Biochemist: The target is a UPF0033 domain-containing protein from Sulfolobales, and the binder is a 94-residue minibinder.
Target sequence: MQVLDLTTEECPIPFMKSFATLIKMKNGEQLEVITSDPKCYDMLLEGAKTLQQKVLDSYKKEGKYYVIFERVENRAEKIESTC
Starting binder sequence: HDFEEEIKRIYEEFAEKMSPENRDIALLIYLVVVFGFDYNGKDPKTVIEYLKFLLEELGLDNEELLEKLEEEVENYDDEEAIIKALKIIFENLA

Computed backbone of the complex, before any changes:
């Protein structure tokens, strides 16, 4: 599992770095992202929905926010049922 | 409203011409535009800087592409700059 500690980065940098890393990973590989900004935490969760990536776990501990992603390569080709 | 819909339509138009790998990249670029625009008081310059940052993180930044993006920011100071920048990037992926 790869770990990105982005607690010193301001939004939206954690979002951009996390997903730039994740989409280059192989199907089933896991990425842990750590951020200190609740807005970035929310962006990570919302971004995963659009990108159809799995969020295996997400939690807050000692003022830090943790998101565990799993790379999914076989997502739907379209953003289905938009509207 | 209309801006996000237009960005989505542009993504869908170009995505059909892309490899699966490049479609994931394009979708991430789409998200950076949408999220970045909402969070920065709809400032095109800031969104373009985010796109340049993302391209560098993806290893897709090259001098010609970055120069074209800078020209769009200089020529337009509204949503059109973002639209043109996005089309330039997506053409590079198609």
């Amino acid at each position: 599992m790869q770990v990105l500690d982005l607690t010193t980065e301001e939004c939206p940098i954690p979002f951009m770095k996390s997903f730039a890393t994740l989409i280059k990973m192989k199907n089933g590989e896991q990425l842990e992202v750590i951020t200190s900004d609740p807005k970035c935490y929310d962006m990570l969760l919302e971004g995963a929905k659009t990108l159809q990536q799995k969020v295996l776990d997400s939690y807050k501990k000692e003022g830090k926010y943790y998101v565990i992603f799993e790379r999914v390569e076989n997502r739907a080709e379209k953003i289905e049922s938009t509207c | 409203h209309d801006f996000e819909e237009e960005i989505k339509r542009i993504y869908e138009e170009f995505a059909e011409k892309m490899s699966p790998e490049n479609r994931d990249i394009a979708l991430l670029i789409y998200l950076v535009v949408v999220f970045g625009f909402d969070y920065n008081g709809k400032d095109p310059k800031t969104v373009i800087e985010y796109l340049k940052f993302l391209l560098e993180e993806l290893g897709l930044d090259n001098e010609e592409l970055l120069e074209k993006l800078e020209e769009e920011v200089e020529n337009y100071d509204d949503e059109e700059a973002i639209i043109k920048a996005l089309k330039i990037i997506f053409e590079n992926l198609a």
Everything we discuss, structures and outcomes alike, is computed by a model; nothing has been measured at the bench. The first variant combines Asp24→Glu, Val32→Thr, Tyr50→Asp and Lys68→Arg. In the starting binder, Asp24 on helix 2 forms a salt bridge with the target's Arg71. Val32, also on helix 2, rests against the target's Phe15 and Met16, and Tyr50 on helix 3 touches its Pro12 and Met16. Lys68 has no steady contact. How do these changes alter the predicted interaction?

Structural biologist: It is enhanced, so this variant becomes the best design so far. Glu24 keeps the salt bridge to the target's Arg71 and also reaches Ile23. Thr32 still meets Met16 but loses Phe15, while Asp50 holds both of Tyr50's contacts. Arg68 remains out of contact. The longer acidic side chain at 24 may help, but the four changes came together, so none can take the credit.

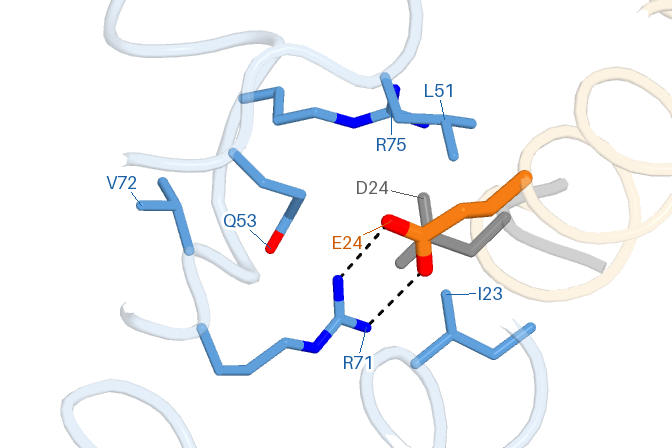
Asp24→Glu near the target's Ile23 and Arg71, with the old side chain in gray, the new one in orange and the target's residues in blue. In every panel, a dashed line is a polar contact in that particular model; the text counts only contacts that most of the models share.

Biochemist: Next come Glu24→Asn, Leu28→His, Leu31→Asn and Leu54→Thr. Glu24 has the contacts you just gave. On helix 2, Leu28 sits on the target's Phe15 and Phe19, and Leu31 on its Phe15, Thr50 and Leu51. Leu54 on helix 3 touches Met16. Is the predicted affinity left intact?

Structural biologist: No, it is expected to drop, and the best design stays as it was. Asn24 swaps the salt bridge for a hydrogen bond to the target's Arg71. His28 gains a hydrogen bond to the backbone of Met16, and Asn31 gains one to Thr50 but loses Leu51. Thr54 has only a marginal contact with Met16. Probably the new hydrogen bonds don't repay the lost charge pairing and greasy surface.

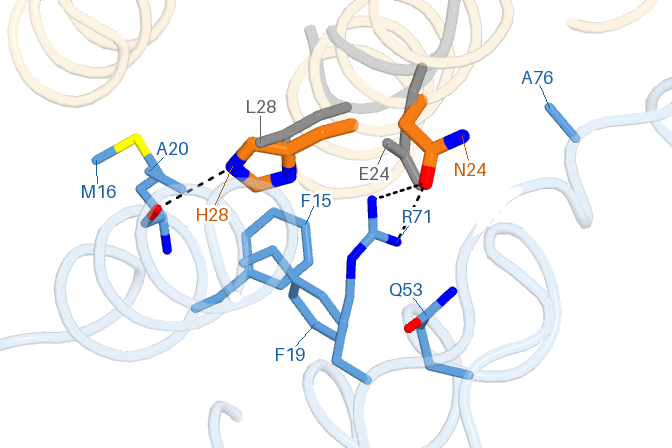
Leu28→His and Glu24→Asn beside the target's Phe15, Met16, Phe19 and Arg71.

Biochemist: Now Leu31→Phe, Phe35→Gln and Asp50→Asn. Leu31 contacts the target's Phe15, Thr50 and Leu51. Phe35, further along helix 2, lies against its Phe15, Met43 and Glu46, and Asp50 against Pro12 and Met16. Would you keep this variant or drop it?

Structural biologist: Drop it; predicted binding suffers. Phe31 trades the target's Leu51 for Glu46 and Gly47, Gln35 keeps only Met43, and Asn50 keeps only Met16. Phe is bulkier than Leu, so it may fit less easily at 31, though the shared blame can't be divided.

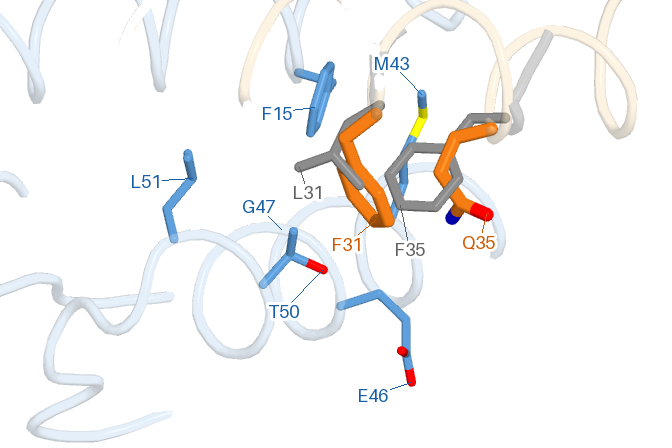
Leu31→Phe and Phe35→Gln near the target's Phe15, Met43, Glu46 and Thr50.

Biochemist: The next variant makes four hydrophobic swaps: Leu28→Met, Leu31→Val, Phe35→Ile and Leu54→Phe. The old residues touch the target's Phe15 and Phe19 from 28; Phe15, Thr50 and Leu51 from 31; Phe15, Met43 and Glu46 from 35; and Met16 from 54. Is the set helpful or harmful to the modelled complex?

Structural biologist: Harmful, and by a large margin. Met28 gains the target's Ile23 and Leu51 but leaves Phe15. Val31 loses Leu51, Ile35 loses Phe15, and Phe54 adds Phe15 to Met16. The shorter Val31 probably fills less space than Leu, so being hydrophobic may not be enough; shape may count too.

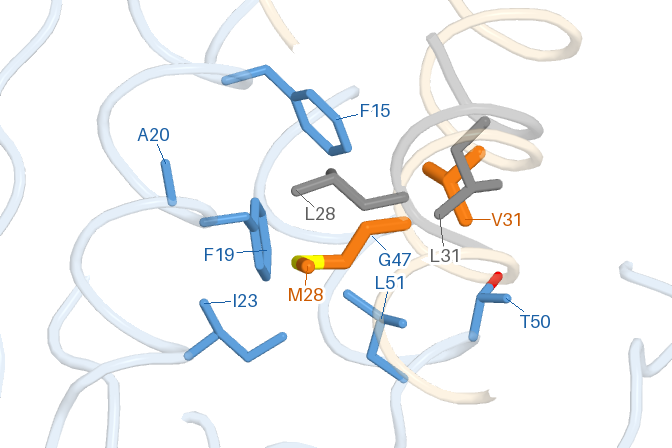
Leu28→Met and Leu31→Val around the target's Phe15, Phe19, Ile23 and Leu51.

Biochemist: Still from the same best design, take Asp50→Asn, Glu57→Gln, Asn62→Ser and Asp77→Ser. Asp50 touches the target's Pro12 and Met16. Glu57 on helix 3 lies along Lys17, and its backbone hydrogen-bonds to Lys24. Residues 62 and 77 are in loops without steady contacts. How is the predicted interaction altered?

Structural biologist: It is essentially unaltered, and the best design is retained. Asn50 loses the target's Pro12. Gln57 gives up Lys17 but keeps the backbone bond to Lys24, and both serines stay out of contact. The modelled pose also shifts, bringing the binder's Tyr39 onto the target's Lys39 and Met43. Losing the negative charge near Lys17 seems affordable here.

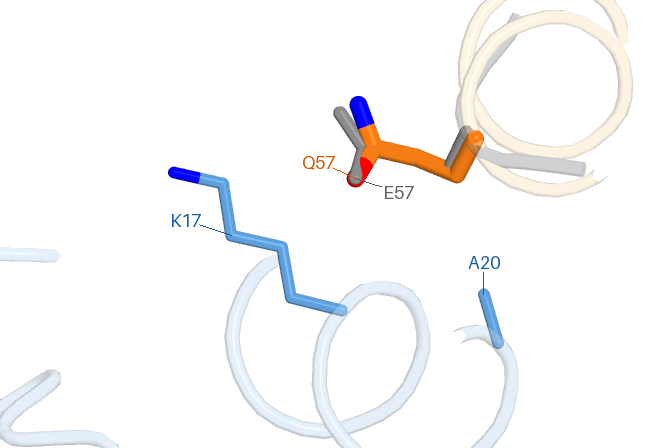
Glu57→Gln near the target's Lys17 and Ala20.

Biochemist: Now Leu27→Met, Leu28→Tyr and Phe53→Tyr. Leu27 on helix 2 meets the target's Leu51, Leu28 its Phe15 and Phe19, and Phe53 on helix 3 its Ile13, Met16 and Lys17. Does the predicted affinity survive?

Structural biologist: No, it falls sharply, so nothing is carried forward. Met27 turns to the target's Ala76, Lys78 and Ile79. Tyr28 gains Met16 and Ala20, with hydrogen bonds to the backbone of both, but Tyr53 keeps only Met16. The added hydroxyl at 53 probably suits that greasy contact less well than plain Phe.

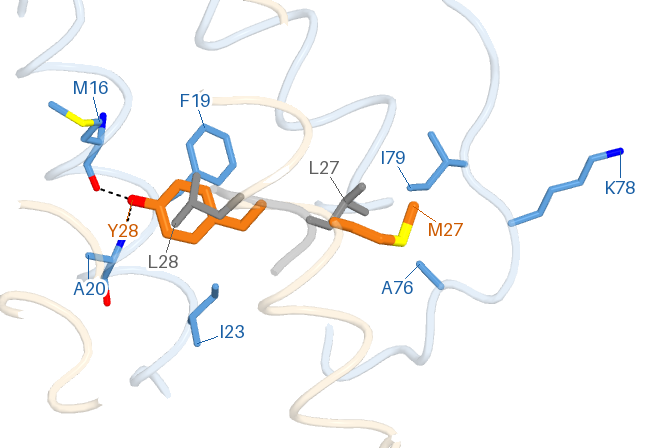
Leu28→Tyr and Leu27→Met near the target's Met16, Ala20, Ala76 and Ile79.

Biochemist: Then Ile25→Leu, Leu31→His and Phe35→Tyr, all on helix 2. Ile25 only grazes the target's Ile23. Leu31 covers its Phe15, Thr50 and Leu51, and Phe35 its Phe15, Met43 and Glu46. Keep or drop?

Structural biologist: Drop it; binding is predicted to suffer badly. Leu25 settles on the target's Ile23. His31 exchanges Leu51 for Glu46 and Gly47 and hydrogen-bonds to Thr50, while Tyr35 loses Phe15. His is more polar than Leu, which may be a poor match for the hydrophobic part of this surface.

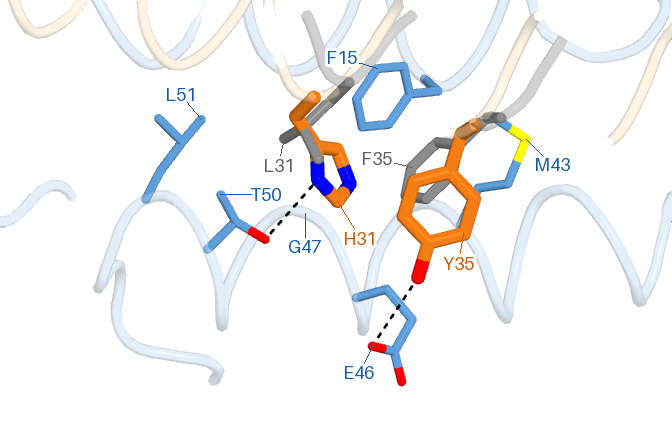
Leu31→His and Phe35→Tyr beside the target's Phe15, Met43, Glu46 and Thr50.

Biochemist: Next are Glu24→Lys, Phe35→Gln, Leu54→Met and Leu58→Tyr. Glu24 pairs with the target's Arg71 and touches Ile23. Phe35 contacts Phe15, Met43 and Glu46, Leu54 contacts Met16, and Leu58 on helix 3 contacts Ala20 and Ile23. Helpful or harmful?

Structural biologist: Harmful, again by a wide predicted margin. Lys24 places a positive charge near the target's Arg71, though it also finds Glu77. Gln35 retains only Met43, and Met54 stays on Met16. Tyr58 adds Met16 and hydrogen bonds to the backbone of Met16 and Ala20. Repulsion between like charges at 24 is a likely contributor.

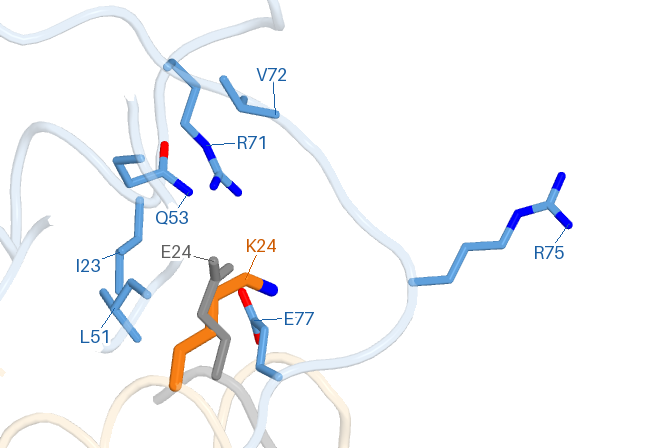
Glu24→Lys near the target's Ile23, Arg71 and Glu77.

Biochemist: Consider Glu24→Ala, Leu28→Trp, Phe35→Tyr and Leu58→Ile. They replace the Arg71 salt bridge, the Leu28 contacts with the target's Phe15 and Phe19, the Phe35 contacts with Phe15, Met43 and Glu46, and the Leu58 contacts with Ala20 and Ile23. What happens to the predicted interaction?

Structural biologist: It is greatly diminished. The model can't place this variant on the target with any confidence, so there are no new contacts to interpret. Ala24 certainly can't form a salt bridge, but how much that matters beside the other three changes is unknown.

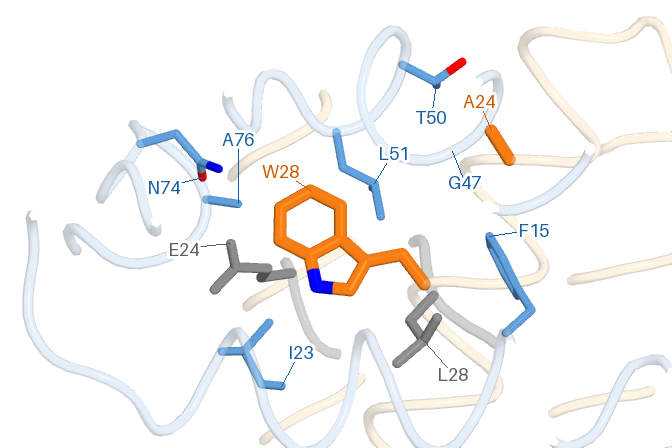
Leu28→Trp and Glu24→Ala near the target's Phe15, Ile23 and Leu51.

Biochemist: On helix 3, try Leu54→Ala, Glu57→Tyr and Leu58→Val. Leu54 touches the target's Met16, Glu57 its Lys17, with the backbone bond to Lys24, and Leu58 its Ala20 and Ile23. Is predicted affinity intact?

Structural biologist: No, it is predicted to drop, so the best design stands. Ala54 still touches the target's Met16. Tyr57 adds Met16 and keeps both Lys17 and the backbone bond, but Val58 loses Ile23. The smaller side chains at 54 and 58 probably fill less space.

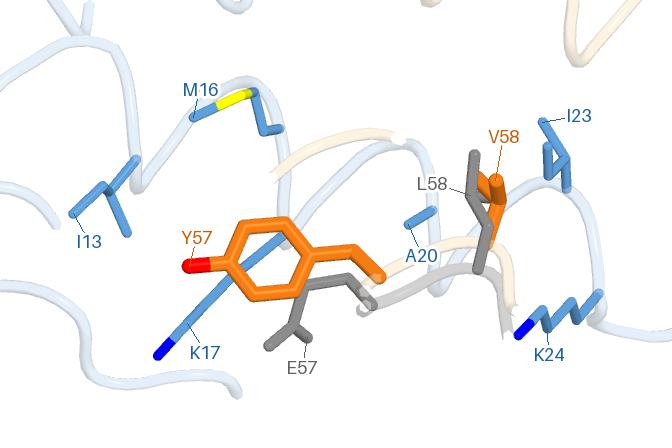
Glu57→Tyr and Leu58→Val beside the target's Met16, Lys17, Ala20 and Ile23.

Biochemist: Now Glu24→Arg, Leu31→Ile and Phe53→Leu. Glu24 has its salt bridge to the target's Arg71, Leu31 its contacts with Phe15, Thr50 and Leu51, and Phe53 its contacts with Ile13, Met16 and Lys17. Keep it or drop it?

Structural biologist: Drop it; a large loss is predicted. Arg24 lies against the target's Arg71, positive beside positive. Ile31 preserves all three contacts, but Leu53 holds only Met16. Charge repulsion at 24 is a reasonable suspect, with the loss of the aromatic ring at 53 perhaps adding to it.

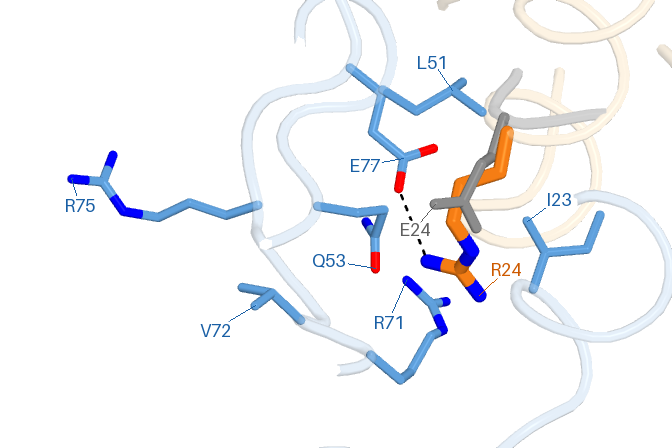
Glu24→Arg near the target's Ile23, Arg71 and Glu77.

Biochemist: Next, Leu27→His, Leu28→Met, Phe35→Leu and Leu54→Asp. Leu27 meets the target's Leu51, Leu28 its Phe15 and Phe19, Phe35 its Phe15, Met43 and Glu46, and Leu54 its Met16. Does this help or harm the modelled complex?

Structural biologist: It harms it severely. His27 keeps the target's Leu51, adds Ala76, Lys78 and Ile79, and hydrogen-bonds to the backbone of Lys78. Met28 swaps Phe15 for Met16, Ala20 and Ile23. Leu35 loses only Glu46, and Asp54 still touches Met16. These contacts don't explain so large a drop.

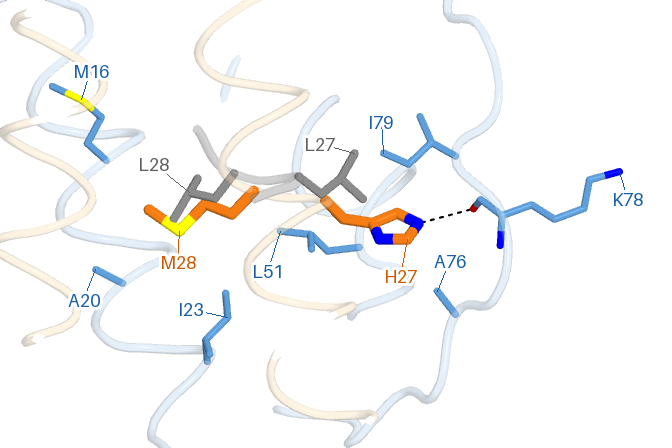
Leu28→Met and Leu27→His near the target's Met16, Ile23, Lys78 and Ile79.

Biochemist: Then Glu24→Val, Leu27→Ala and Lys42→Arg. Glu24 and Leu27 have the same contacts as before. Lys42, in a loop, makes only fleeting contact with the target's Cys11 and Pro12. How does the predicted interaction change?

Structural biologist: It is diminished, and the best design remains unchanged. Val24 stays on the target's Ile23 but has no charge for Arg71. Ala27 all but loses Leu51, and Arg42 has no steady contact. The missing salt bridge and the shrunken side chain at 27 are both plausible causes.

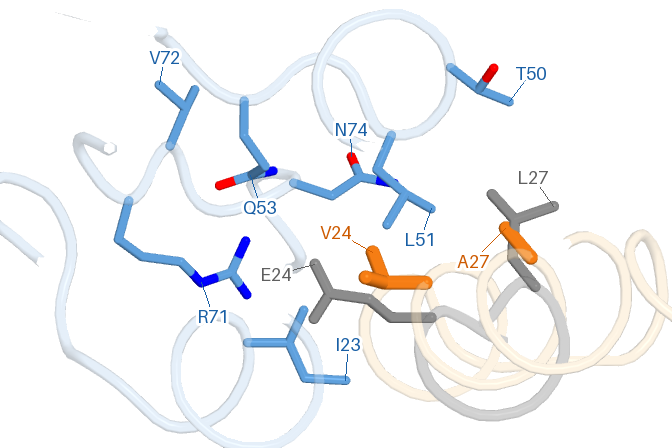
Glu24→Val and Leu27→Ala near the target's Ile23, Leu51 and Arg71.

Biochemist: Back to helix 3, with Leu54→Phe, Glu57→Arg and Leu58→Gln. The old residues touch the target's Met16 from 54, Lys17 from 57, plus the backbone bond to Lys24, and Ala20 and Ile23 from 58. Does predicted affinity hold?

Structural biologist: No, it drops sharply. Phe54 adds the target's Ala20 to Met16. Arg57 keeps its contact and its backbone bond, but now sets a positive charge near Lys17. Gln58 loses Ile23. Repulsion at 57 probably contributes, as may the polar group at 58.

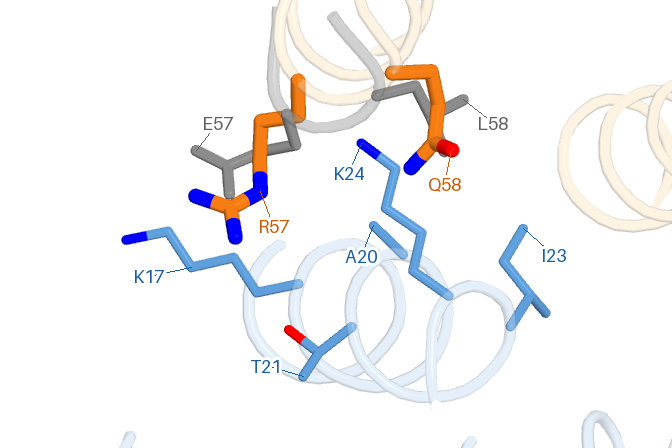
Glu57→Arg and Leu58→Gln near the target's Lys17, Ala20, Ile23 and Lys24.

Biochemist: Now Thr32→Trp, Phe35→Val and Asp50→Asn. Thr32 touches the target's Met16, Phe35 its Phe15, Met43 and Glu46, and Asp50 its Pro12 and Met16. Would you keep this one?

Structural biologist: Drop it; predicted binding suffers heavily. Trp32 gains the target's Pro12 and Phe15 while keeping Met16. Val35 retains only Met43, and Asn50's contacts become marginal. More contact at 32 brings no predicted gain, perhaps because Trp is too bulky there.

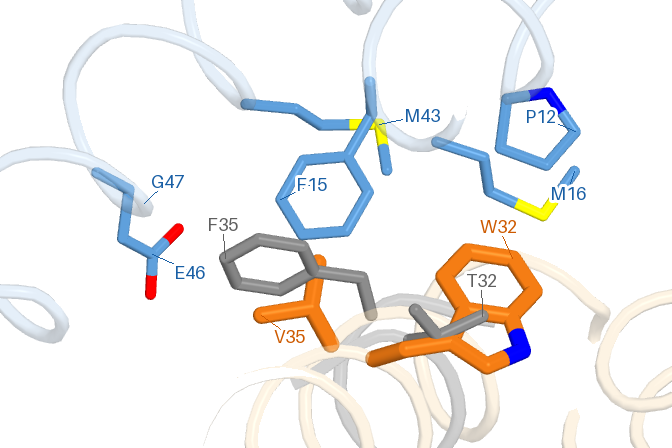
Thr32→Trp and Phe35→Val around the target's Pro12, Phe15, Met16 and Met43.

Biochemist: Next, Phe35→Asn, Asn40→Leu and Ala94→Gln. Phe35 contacts the target's Phe15, Met43 and Glu46. Asn40, near the end of helix 2, just brushes Lys39 and Met43, and Ala94 at the chain's end has no steady contact. Helpful or harmful?

Structural biologist: Helpful; the predicted complex improves, and this becomes the best design so far. Asn35 keeps only the target's Met43, but Leu40 settles against Cys11, Pro12, Lys39 and Met43. The binder's Tyr39 regains Met43, and Lys42 hydrogen-bonds to the backbone of Cys11. Gln94 stays out of contact. Leu40's hydrophobic contacts are the likeliest gain, though the changes weren't separated.

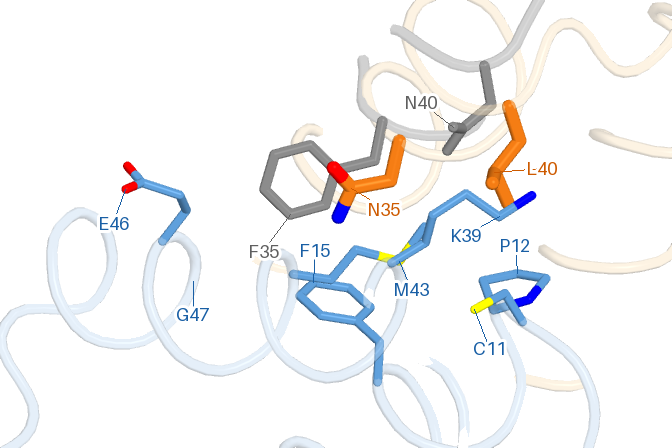
Phe35→Asn and Asn40→Leu near the target's Cys11, Pro12, Phe15 and Met43.

Biochemist: From that new best, take Glu24→Phe, Thr32→Leu and Asn35→Trp. Glu24 still pairs with the target's Arg71 and touches Ile23, Thr32 touches Met16, and Asn35 touches Met43. How is the predicted interaction altered?

Structural biologist: It is diminished, so the previous best stays. Phe24 reaches the target's Ile23, Leu51 and Gln53 but loses the salt bridge. Leu32 adds Pro12 and Phe15, and Trp35 adds Phe15, Glu46 and Gly47. Greater hydrophobic contact evidently doesn't offset the cost in the model, and the lost charge pairing is a plausible part of it.

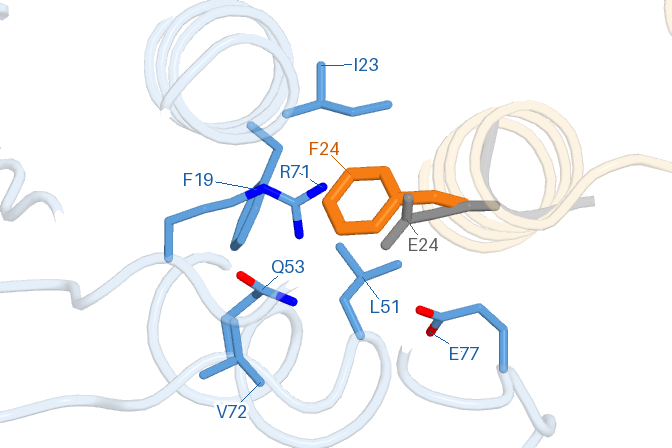
Glu24→Phe near the target's Ile23, Leu51 and Arg71.

Biochemist: So which design is the overall best, and what does it carry?

Structural biologist: It is the variant with Asn35, Leu40 and Gln94, built on the earlier Glu24, Thr32, Asp50 and Arg68. It is predicted to bind better than the start, with a confidently modelled interface.
Final binder sequence: HDFEEEIKRIYEEFAEKMSPENREIALLIYLTVVNGFDYLGKDPKTVIEDLKFLLEELGLDNEELLERLEEEVENYDDEEAIIKALKIIFENLQ

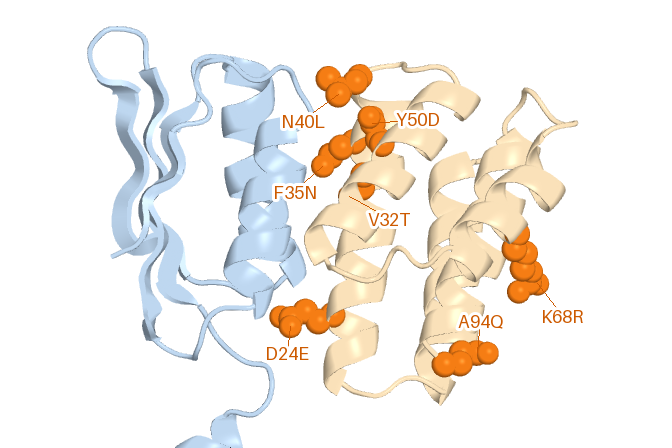
The whole final complex, with the target in pale blue, the binder in pale orange and the side chains that differ from the start as orange spheres.

Biochemist: What does this target want from a binder?

Structural biologist: The predictions favor an acidic residue at 24, facing the target's Arg71. Glu is in the best design, and every variant that replaced it, whether with a polar, hydrophobic or positive residue, fared worse. Positive charge is the clearest thing to avoid there, and also at 57, near Lys17. Gln57 appeared in a variant that came out about even, so a negative charge at 57 looks useful at most, not essential.

They also favor keeping Leu at 27, 28 and 31 on helix 2, against the target's Phe15, Phe19, Thr50 and Leu51, and Phe53, Leu54 and Leu58 on helix 3, against Ile13, Met16, Lys17, Ala20 and Ile23. No replacement at these positions appeared in an improved variant, but each was tested alongside other changes, so the evidence is suggestive only.

At the edge, Leu40 looks valuable against Cys11, Pro12 and Met43. Thr32 and Asn35 sit in the best design, and larger hydrophobic residues there brought contacts without a predicted gain. Asp50 is less certain: Asn50 appeared in one variant that came out even and two that came out worse.

The broad lesson is to match charge and shape before adding bulk or hydrogen bonds, since extra contacts often came with weaker predicted binding. Testing these changes one at a time would show which ones matter.